Researcher: The target is an S1 motif domain-containing protein from Terrisporobacter.

Target sequence: MIIKYTEEDIVSMEIMNKIFCKGTIMTIGGDRIPLKLPGTYILELGYEGNKYEINDKEIFDSYEVGQFIKLKLVESLDQNRNIIKYDLLKLK

Starting nanobody, numbered sequentially along the chain: QVQLQESGGGLVQAGGSLRLSCAASGSGSSINGMGWYRQAPGKQREFVAISVEEQQYYAGSVKGRFTISRDNAKNTVYLQMNSLEPEDTAVYYCNVIWAQEQYWGQGTQVTVSA

Predicted complex (target, then binder):
């Protein structure tokens, strides 16, 4: 994967879906160490025909499916401007 | 989704040190846990260390010799390996927990010569 461009902009994304997974305990290693995982608060977002995801409790609690949220979208693109990776940043 | 880039492996003499790095990129979501497993030839992959939020966990065999740390701004986890022994020879795999699912790097070889 070769990044040719990095672009950022403030965009308005639609909340397409909300997925909550409660916290759990995961046992790891031969010592059976109890690893406490926090809950996850996933929002599936739509923008210009692409899907994006963010895991954020404050946004999850504040927005409902069908609403729009403004976020900073940072994208890394290849030479044909295909999205290689992205990041979503809160504006506060 | 989550993409992992490992670095820092190599060949070192017993008693030496290495520092592994793993940078995560992708969906831009918060990552629950970042850590390391290892697999020696002919053995099962075994847990080494993991950082979840403000907690660090270590396998008994590496406590006191290995230190895990994170740079959350860069979504990067580090493993400082000191006092290395030939028994530490393995492929070391970055492990990320996102949305309670595990993701794995391709591995970096660490070889400790006597």
């Amino acid at each position: 994967m070769i990044i040719k461009y990095t672009e950022e902009d403030i965009v308005s994304m639609e909340i397409m879906n909300k997925i909550f997974c409660k916290g759990t305990i995961m046992t790891i290693g031969g010592d059976r160490i109890p690893l406490k995982l926090p809950g996850t608060y996933i929002l599936e977002l739509g923008y210009e025909g692409n899907k994006y995801e963010i895991n954020d409790k404050e946004i999850f609690d504040s927005y409902e499916v069908g609403q729009f949220i403004k976020l900073k979208l940072v994208e890394s693109l290849d030479q044909n401007r295909n999205i290689i990776k992205y990041d979503l940043l809160k504006l506060k | 989704q989550v993409q992992l880039q490992e670095s820092g492996g190599g060949l070192v003499q017993a008693g030496g040190s290495l520092r592994l790095s793993c940078a995560a990129s992708g969906s831009g979501s918060s990552i629950n846990g970042m850590g390391w497993y290892r697999q020696a030839p002919g053995k099962q992959r075994e847990f080494v260390a993991i950082s979840v939020e403000e907690q660090q966990y270590y396998a008994g065999s590496v406590k006191g010799r290995f230190t895990i740390s994170r740079d959350n701004a860069k979504n990067t986890v580090y493993l400082q390996m000191n006092s290395l022994e030939p028994e530490d020879t393995a492929v070391y795999y970055c492990n990320v927990i996102w949305a309670q699912e595990q993701y794995w790097g391709q591995g970096t070889q660490v070889t400790v010569s006597a």

Modeller: All structures and binding outcomes here are computed predictions, with no measurements behind them.

Researcher: Do G28F and I50T make the binder stick better?

Modeller: No, predicted binding is worse. In the starting design, our reference, Gly28 in CDR1 grazes target Tyr86, Asp87 and Leu88, while Ile50 in CDR2 rests against target Leu35. A smaller, polar threonine may weaken that hydrophobic contact, but the candidate has no reliable pose, and either mutation could be responsible.

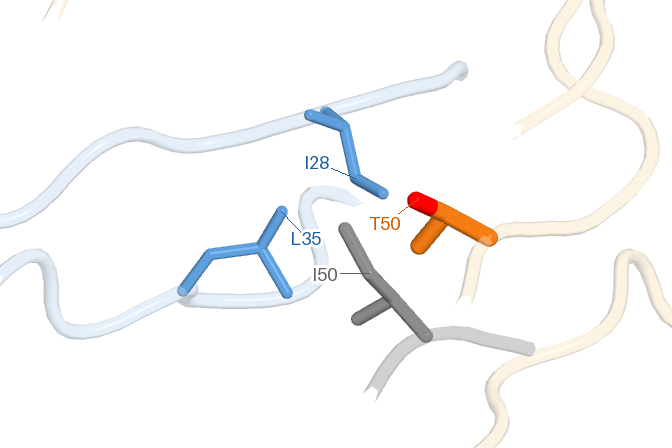
I50T near target Ile28 and Leu35, with the old side chain gray, the new one orange and target residues blue. The close-ups each come from a single predicted structure, whose polar contacts are dashed; the description keeps to bonds found in a majority of the models.

Researcher: If we swap in I97A, does the binder hold on any differently?

Modeller: Yes, it is predicted to lose much of its hold. Ile97 in CDR3 lies against target Leu37. The alanine variant cannot be placed confidently, but a lone methyl group probably falls short of that leucine.

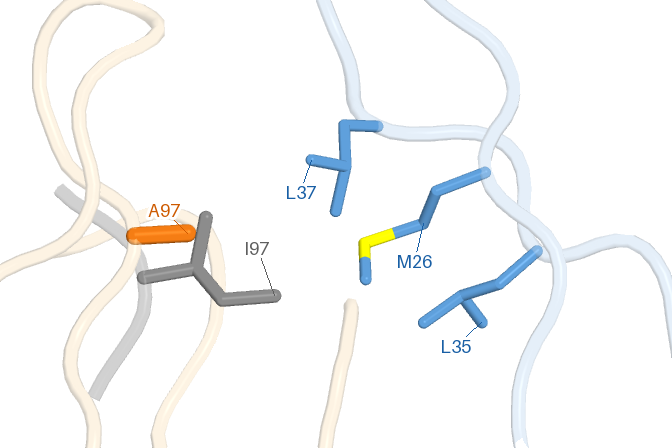
I97A beside target Met26, Leu35 and Leu37.

Researcher: Should I worry that A99F might wreck binding?

Modeller: Yes, binding is predicted to worsen. Ala99 in CDR3 only brushes target Thr40 and Ile42. A rigid aromatic ring may fit poorly there, though there is no dependable pose to show it.

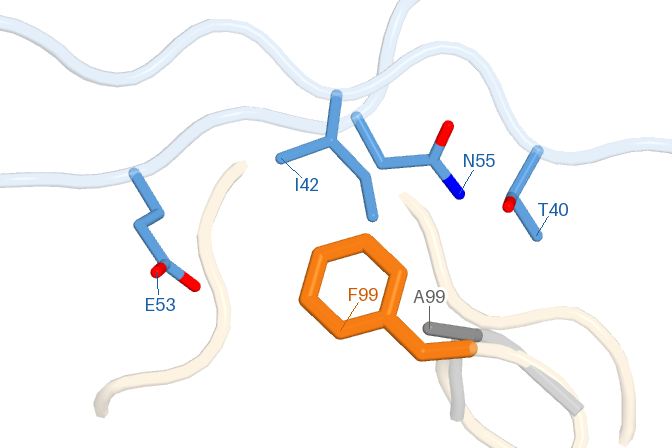
A99F with target Thr40, Ile42, Glu53 and Asn55.

Researcher: Do E53Y, Y57R, I97V and Q102T improve binding?

Modeller: No, predicted binding is far worse. In the reference's CDR2, Glu53 meets target Pro38 and Tyr57 covers target Ile33 and Leu35. In CDR3, Ile97 meets target Leu37 and Gln102 meets target Met26. Adding a charge and shortening side chains over this nonpolar surface could both hurt, but the new arrangement is uncertain.

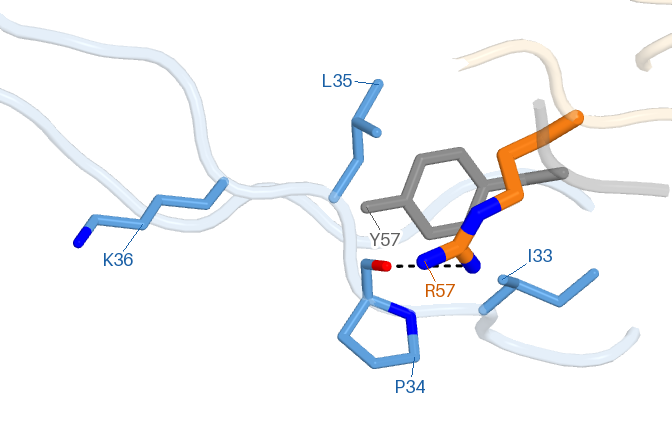
Y57R beside target Ile33, Pro34, Leu35 and Lys36.

Researcher: Does the hold change with G26N, G28K, S30D and I50F?

Modeller: Yes, it is expected to weaken. The two CDR1 glycines skim the target between Lys85 and Leu88, binder Ser30 grazes target Asn55, and binder Ile50 sits on target Leu35. Larger side chains might crowd either region, but with no trustworthy pose the cause stays open.

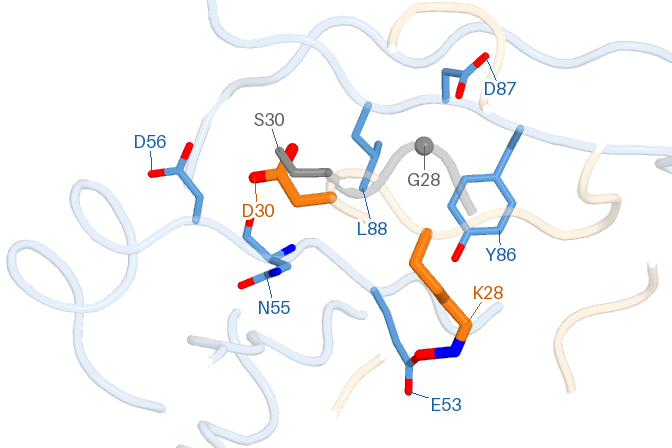
S30D and G28K with target Glu53, Asn55, Asp56, Tyr86, Asp87 and Leu88.

Researcher: Are S27L, S30G, Y57F and I97N a risk to binding?

Modeller: Yes, computed binding is worse, and the placement is unclear. In the reference, binder Ser27 makes a backbone hydrogen bond to target Tyr86. The candidate also drops Ser30's side chain near target Asn55 and Tyr57's hydroxyl near target Ile33 and Leu35. A polar asparagine facing target Leu37 is a plausible culprit given I97A, though it is not isolated.

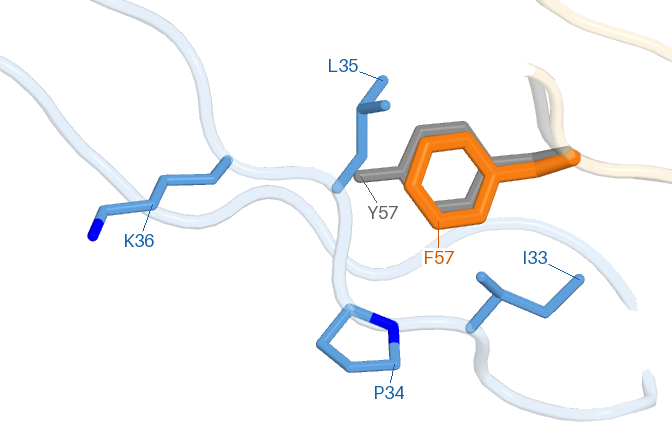
Y57F laid onto the earlier design's pose, beside target Ile33, Pro34, Leu35 and Lys36.

Researcher: Would G28K, I50W, E53Y and Y57I make it stick better?

Modeller: No, the prediction is far worse. Besides adding lysine near target Tyr86, this replaces three CDR2 residues that cover target Ile33, Leu35 and Pro38. No convincing pose emerges. All three replacements offer nonpolar surface, so shape may matter as well as hydrophobicity.

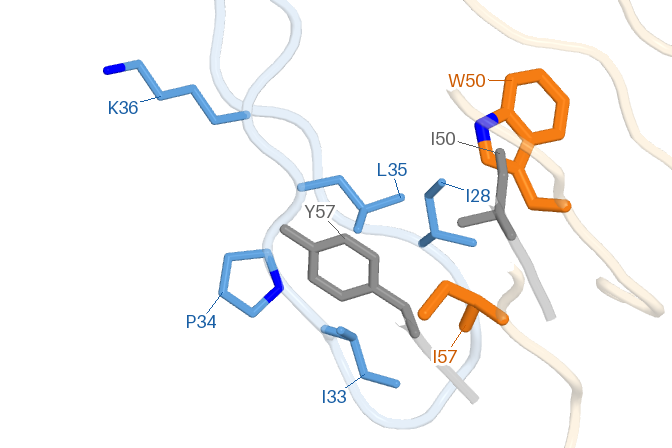
Y57I and I50W with target Ile28 and Ile33 through Lys36.

Researcher: With S30G and Q100N, does it hold on differently?

Modeller: Not really, predicted binding is about the same, so the reference stays. In CDR3, Gln100 hydrogen-bonds to the backbone of target Lys22 and Pro38 and leans on Leu37, whereas the shorter asparagine keeps only the Lys22 bond. Binder Gly30 loses a faint contact with target Asn55, but binder Ser29 gains a backbone hydrogen bond to that residue, perhaps compensating.

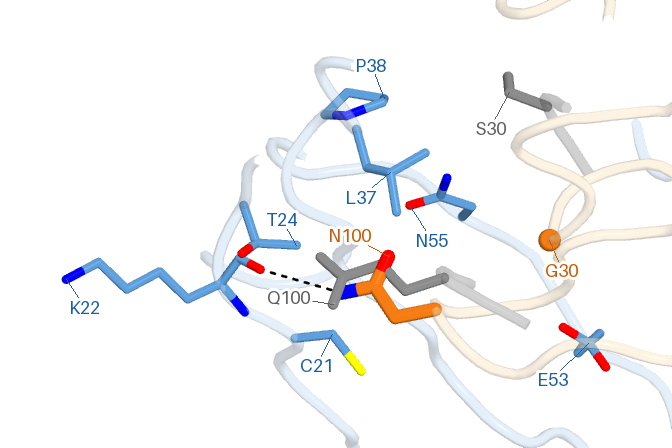
Q100N and S30G with target Lys22, Leu37, Pro38 and Asn55.

Researcher: Should I be concerned about S29N with V52P?

Modeller: Yes, binding is expected to fall. Binder Ser29 lies against target Ile54 and Asn55, and binder Val52 against target Leu35. Proline restricts the backbone and could distort CDR2, but the new contacts are unresolved and the two effects cannot be separated.

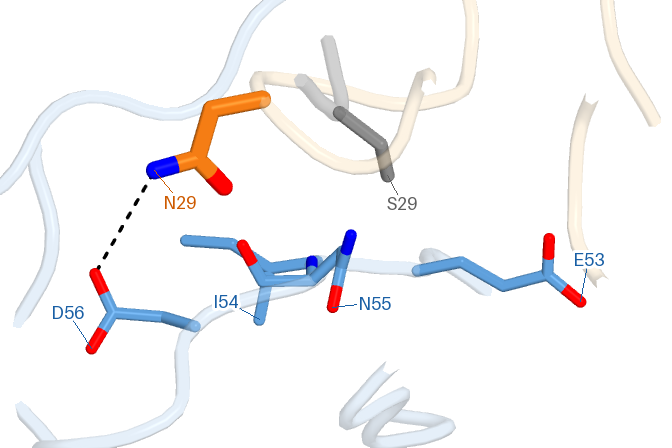
S29N beside target Glu53, Ile54, Asn55 and Asp56.

Researcher: Does S29V alone improve binding?

Modeller: No, modelled binding stays roughly where it was. Valine trades serine's contacts with target Ile54 and Asn55 for glancing ones with target Glu53 and Asp87, suggesting that serine is dispensable here.

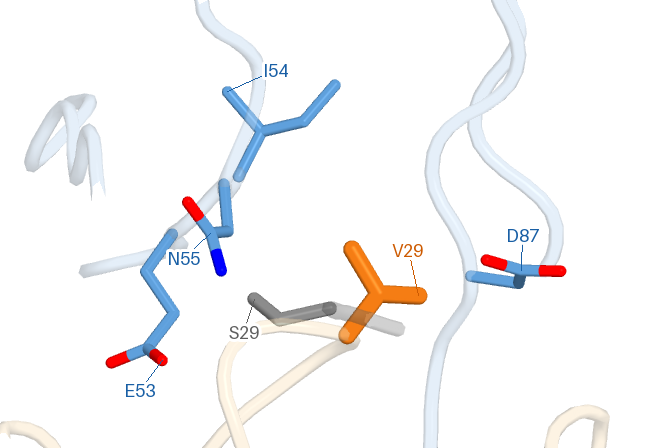
S29V with target Glu53, Ile54, Asn55 and Asp87.

Researcher: Does swapping in S30T alter the hold?

Modeller: Not really, the prediction is much as before. Threonine turns a light touch on target Asn55 into a backbone hydrogen bond, with no evident benefit. The starting design remains the reference.

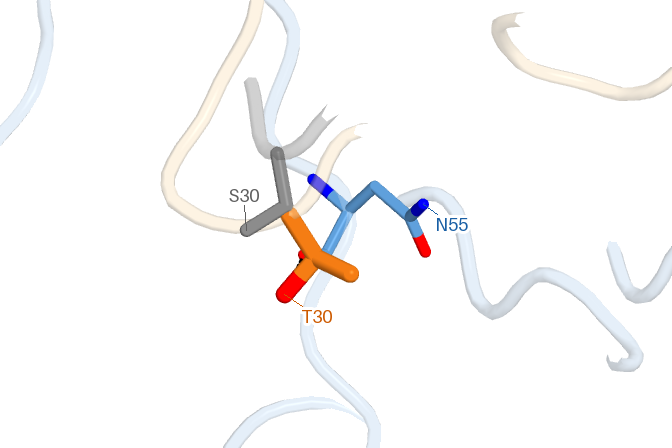
S30T beside target Asn55.

Researcher: I'm worried W98R might wreck binding. Should I be?

Modeller: No, it is predicted to enhance binding, and this becomes the reference. Trp98 in CDR3 hardly reaches target Ile42 and Glu53, whereas arginine forms a salt bridge with that glutamate. Binder Ser30 now also contacts and hydrogen-bonds to it, and framework Ala73 gains a backbone hydrogen bond to target Lys85. The charge pairing probably drives the gain.

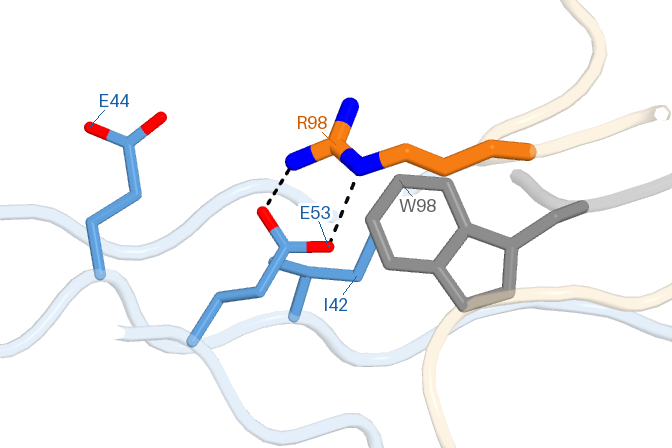
W98R with target Ile42, Glu44 and Glu53.

Researcher: On that reference, do S30G, N32Q, A99L and Q100N make it stick better?

Modeller: Yes, predicted binding improves, and all four carry forward. In CDR1, the longer Gln32 turns slight contacts into packing against target Leu37 and Pro38, with a hydrogen bond to the Pro38 backbone. Binder Leu99 settles against target Cys21 and Thr40, which alanine only brushes. Binder Asn100 keeps target Cys21 and the Lys22 backbone bond, exchanging Leu37 and the Pro38 bond for Thr24.

Binder Gly30 gives up serine's bond to target Glu53, and binder Ser27 and Gly60 lose hydrogen bonds too. Since S30G with Q100N is neutral in the starting design, the added reach at 32 and 99 is the likelier source of the gain.

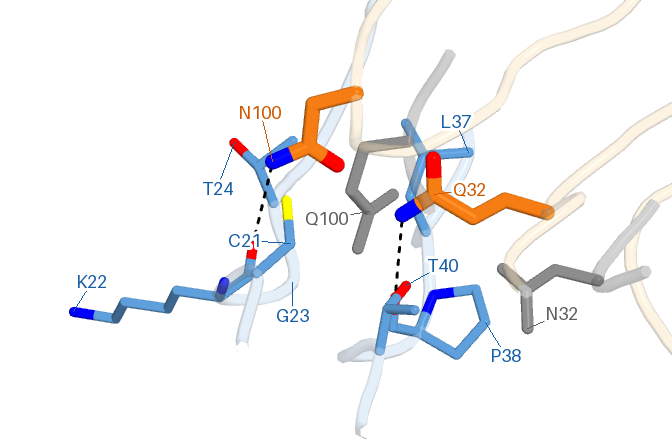
Q100N and N32Q with target Cys21, Lys22, Thr24, Leu37 and Pro38.

Researcher: Do S29F, Q32D, N100Q and Q102M change the hold?

Modeller: Yes, the modelled hold is far weaker. Binder Phe29 touches target Glu53 and Tyr86 but lacks serine's hydrogen bond to the glutamate. Binder Asp32 loses target Leu37 and the Pro38 backbone bond, plausibly because it is shorter and has no side-chain donor. Binder Gln100 keeps the bond to target Lys22, while Met102 only skims target Met26 and Ile28. No single mutation can be blamed.

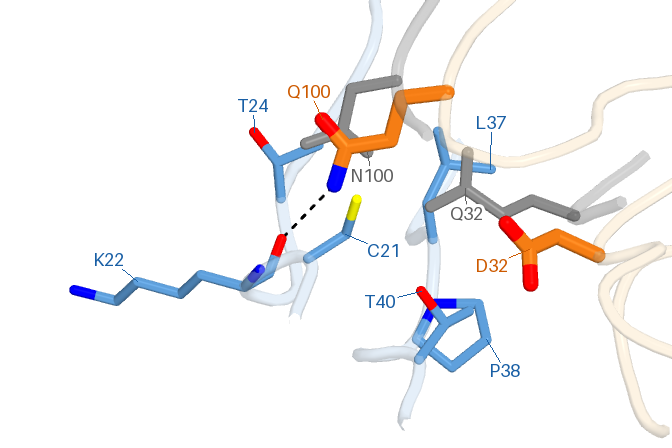
N100Q and Q32D with target Cys21, Lys22, Thr24, Leu37 and Pro38.

Researcher: Could G28L with L99A spoil binding?

Modeller: No, the pair seems to leave predicted binding alone, and the reference stands. Binder Ala99 loosens the contact with target Cys21 and Thr40, and binder Leu28 just reaches target Glu53. New hydrogen bonds from binder Ser27 and Ser29 to that glutamate may offset the lost packing.

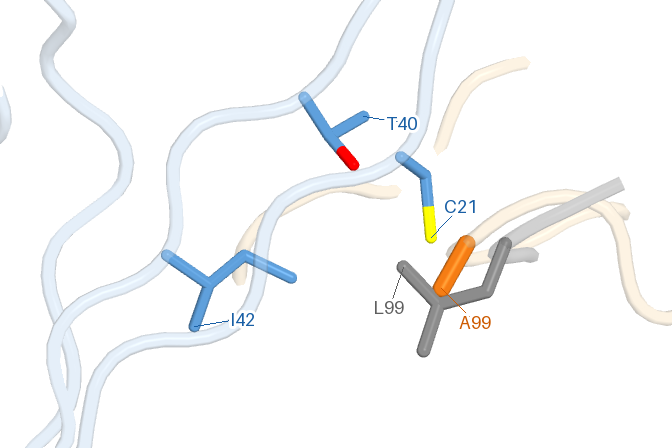
L99A beside target Cys21, Thr40 and Ile42.

Researcher: Do G28K, Q32W, I50M and L99I strengthen binding?

Modeller: No, computed binding is far worse. Binder Trp32 keeps the bond to target Pro38 and adds contact with Cys21 and Thr40. Binder Met50 still meets target Leu35, Ile99 shifts from target Thr40 to Ile42, and Lys28 grazes target Tyr86. However, binder Asn100 loses target Cys21 and the Lys22 bond, and framework Phe47 loses target Gly29. Tryptophan may crowd its neighbours, though the other mutations could contribute.

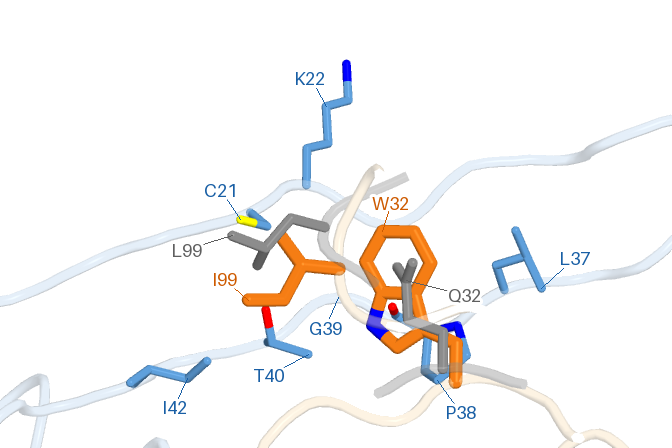
Q32W and L99I with target Cys21, Lys22, Leu37, Pro38, Thr40 and Ile42.

Researcher: If we swap in G28V and S29A, is the hold any different?

Modeller: Yes, it is predicted to hold on far better, making this the reference. Binder Val28 lightly touches target Glu53, where glycine has no steady contact. Binder Ala29 rests against target Glu53 and Ile54, giving up serine's hydrogen bond and its contact with target Ile42, while binder Leu99 loses target Thr40. These contacts do not explain so large a gain. The pair might favor a better CDR1 shape.

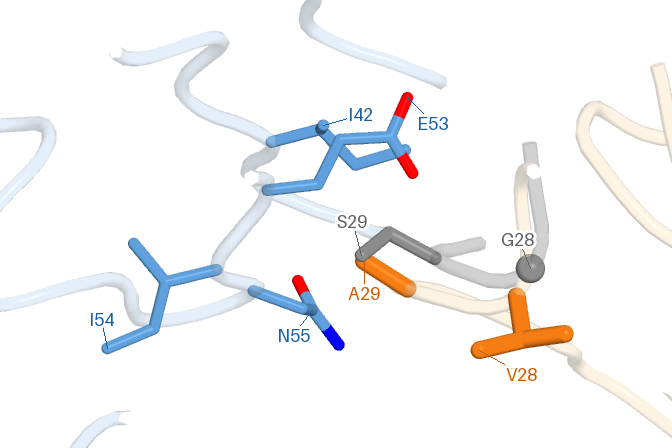
S29A and G28V with target Ile42, Glu53, Ile54 and Asn55.

Researcher: Should I worry about A29R with A59K?

Modeller: No, expected binding is about the same, and neither is kept. Binder Arg29 retains target Glu53 and Ile54 and adds packing and a hydrogen bond to the backbone at Tyr86. In CDR2, Lys59 loses alanine's faint contact with target Asp31. Position 29 apparently has room for a long side chain.

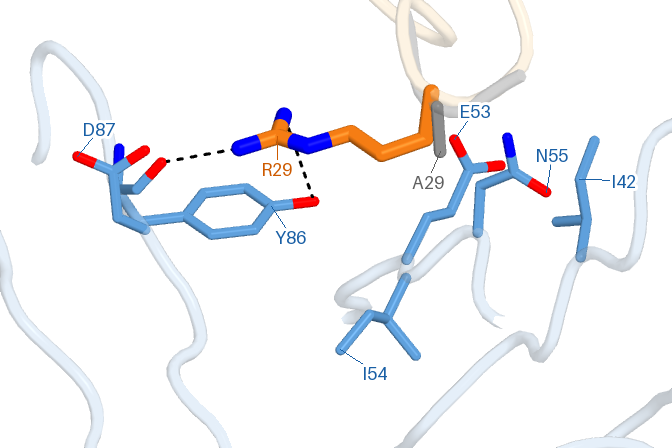
A29R with target Glu53, Ile54 and Tyr86.

Researcher: Which design is best overall?

Modeller: The one carrying G28V, S29A, S30G, N32Q, W98R, A99L and Q100N. It has a confidently modelled interface and is predicted to bind far better than the start.

Its sequence is: QVQLQESGGGLVQAGGSLRLSCAASGSVAGIQGMGWYRQAPGKQREFVAISVEEQQYYAGSVKGRFTISRDNAKNTVYLQMNSLEPEDTAVYYCNVIRLNEQYWGQGTQVTVSA

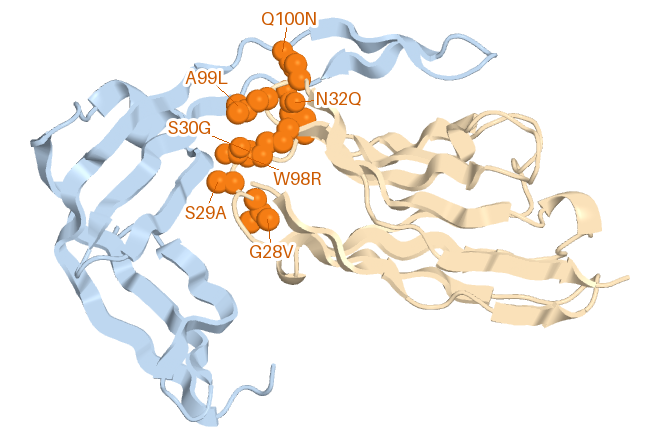
The final complex, with the target pale blue, the binder pale orange and side chains that differ from the start as orange spheres.

Researcher: What does this target want from a binder?

Modeller: The predictions favor keeping its hydrophobic strands covered. Binder Phe47, Ile50, Val52 and Tyr57 lie over target Ile28, Ile33, Leu35 and Leu37, with binder Glu53 on target Pro38 and Gln102 on target Met26. Binder Ile97, against target Met26 and Leu37, has the clearest individual support among these.

Around that patch, they favor arginine at binder 98 to pair with target Glu53, and amides at 32 and 100 to bond with the target backbone at Pro38 and Lys22. Valine and alanine at binder 28 and 29 are favored as a pair, and leucine suits 99, though alanine can be tolerated.

They argue against alanine at binder 97 and phenylalanine at 99. Every candidate that changes the CDR2 contacts at 50, 52, 53 or 57, puts lysine at 28, or puts aspartate or tryptophan at 32 also has weaker predicted binding, though those warnings come only from combined mutations.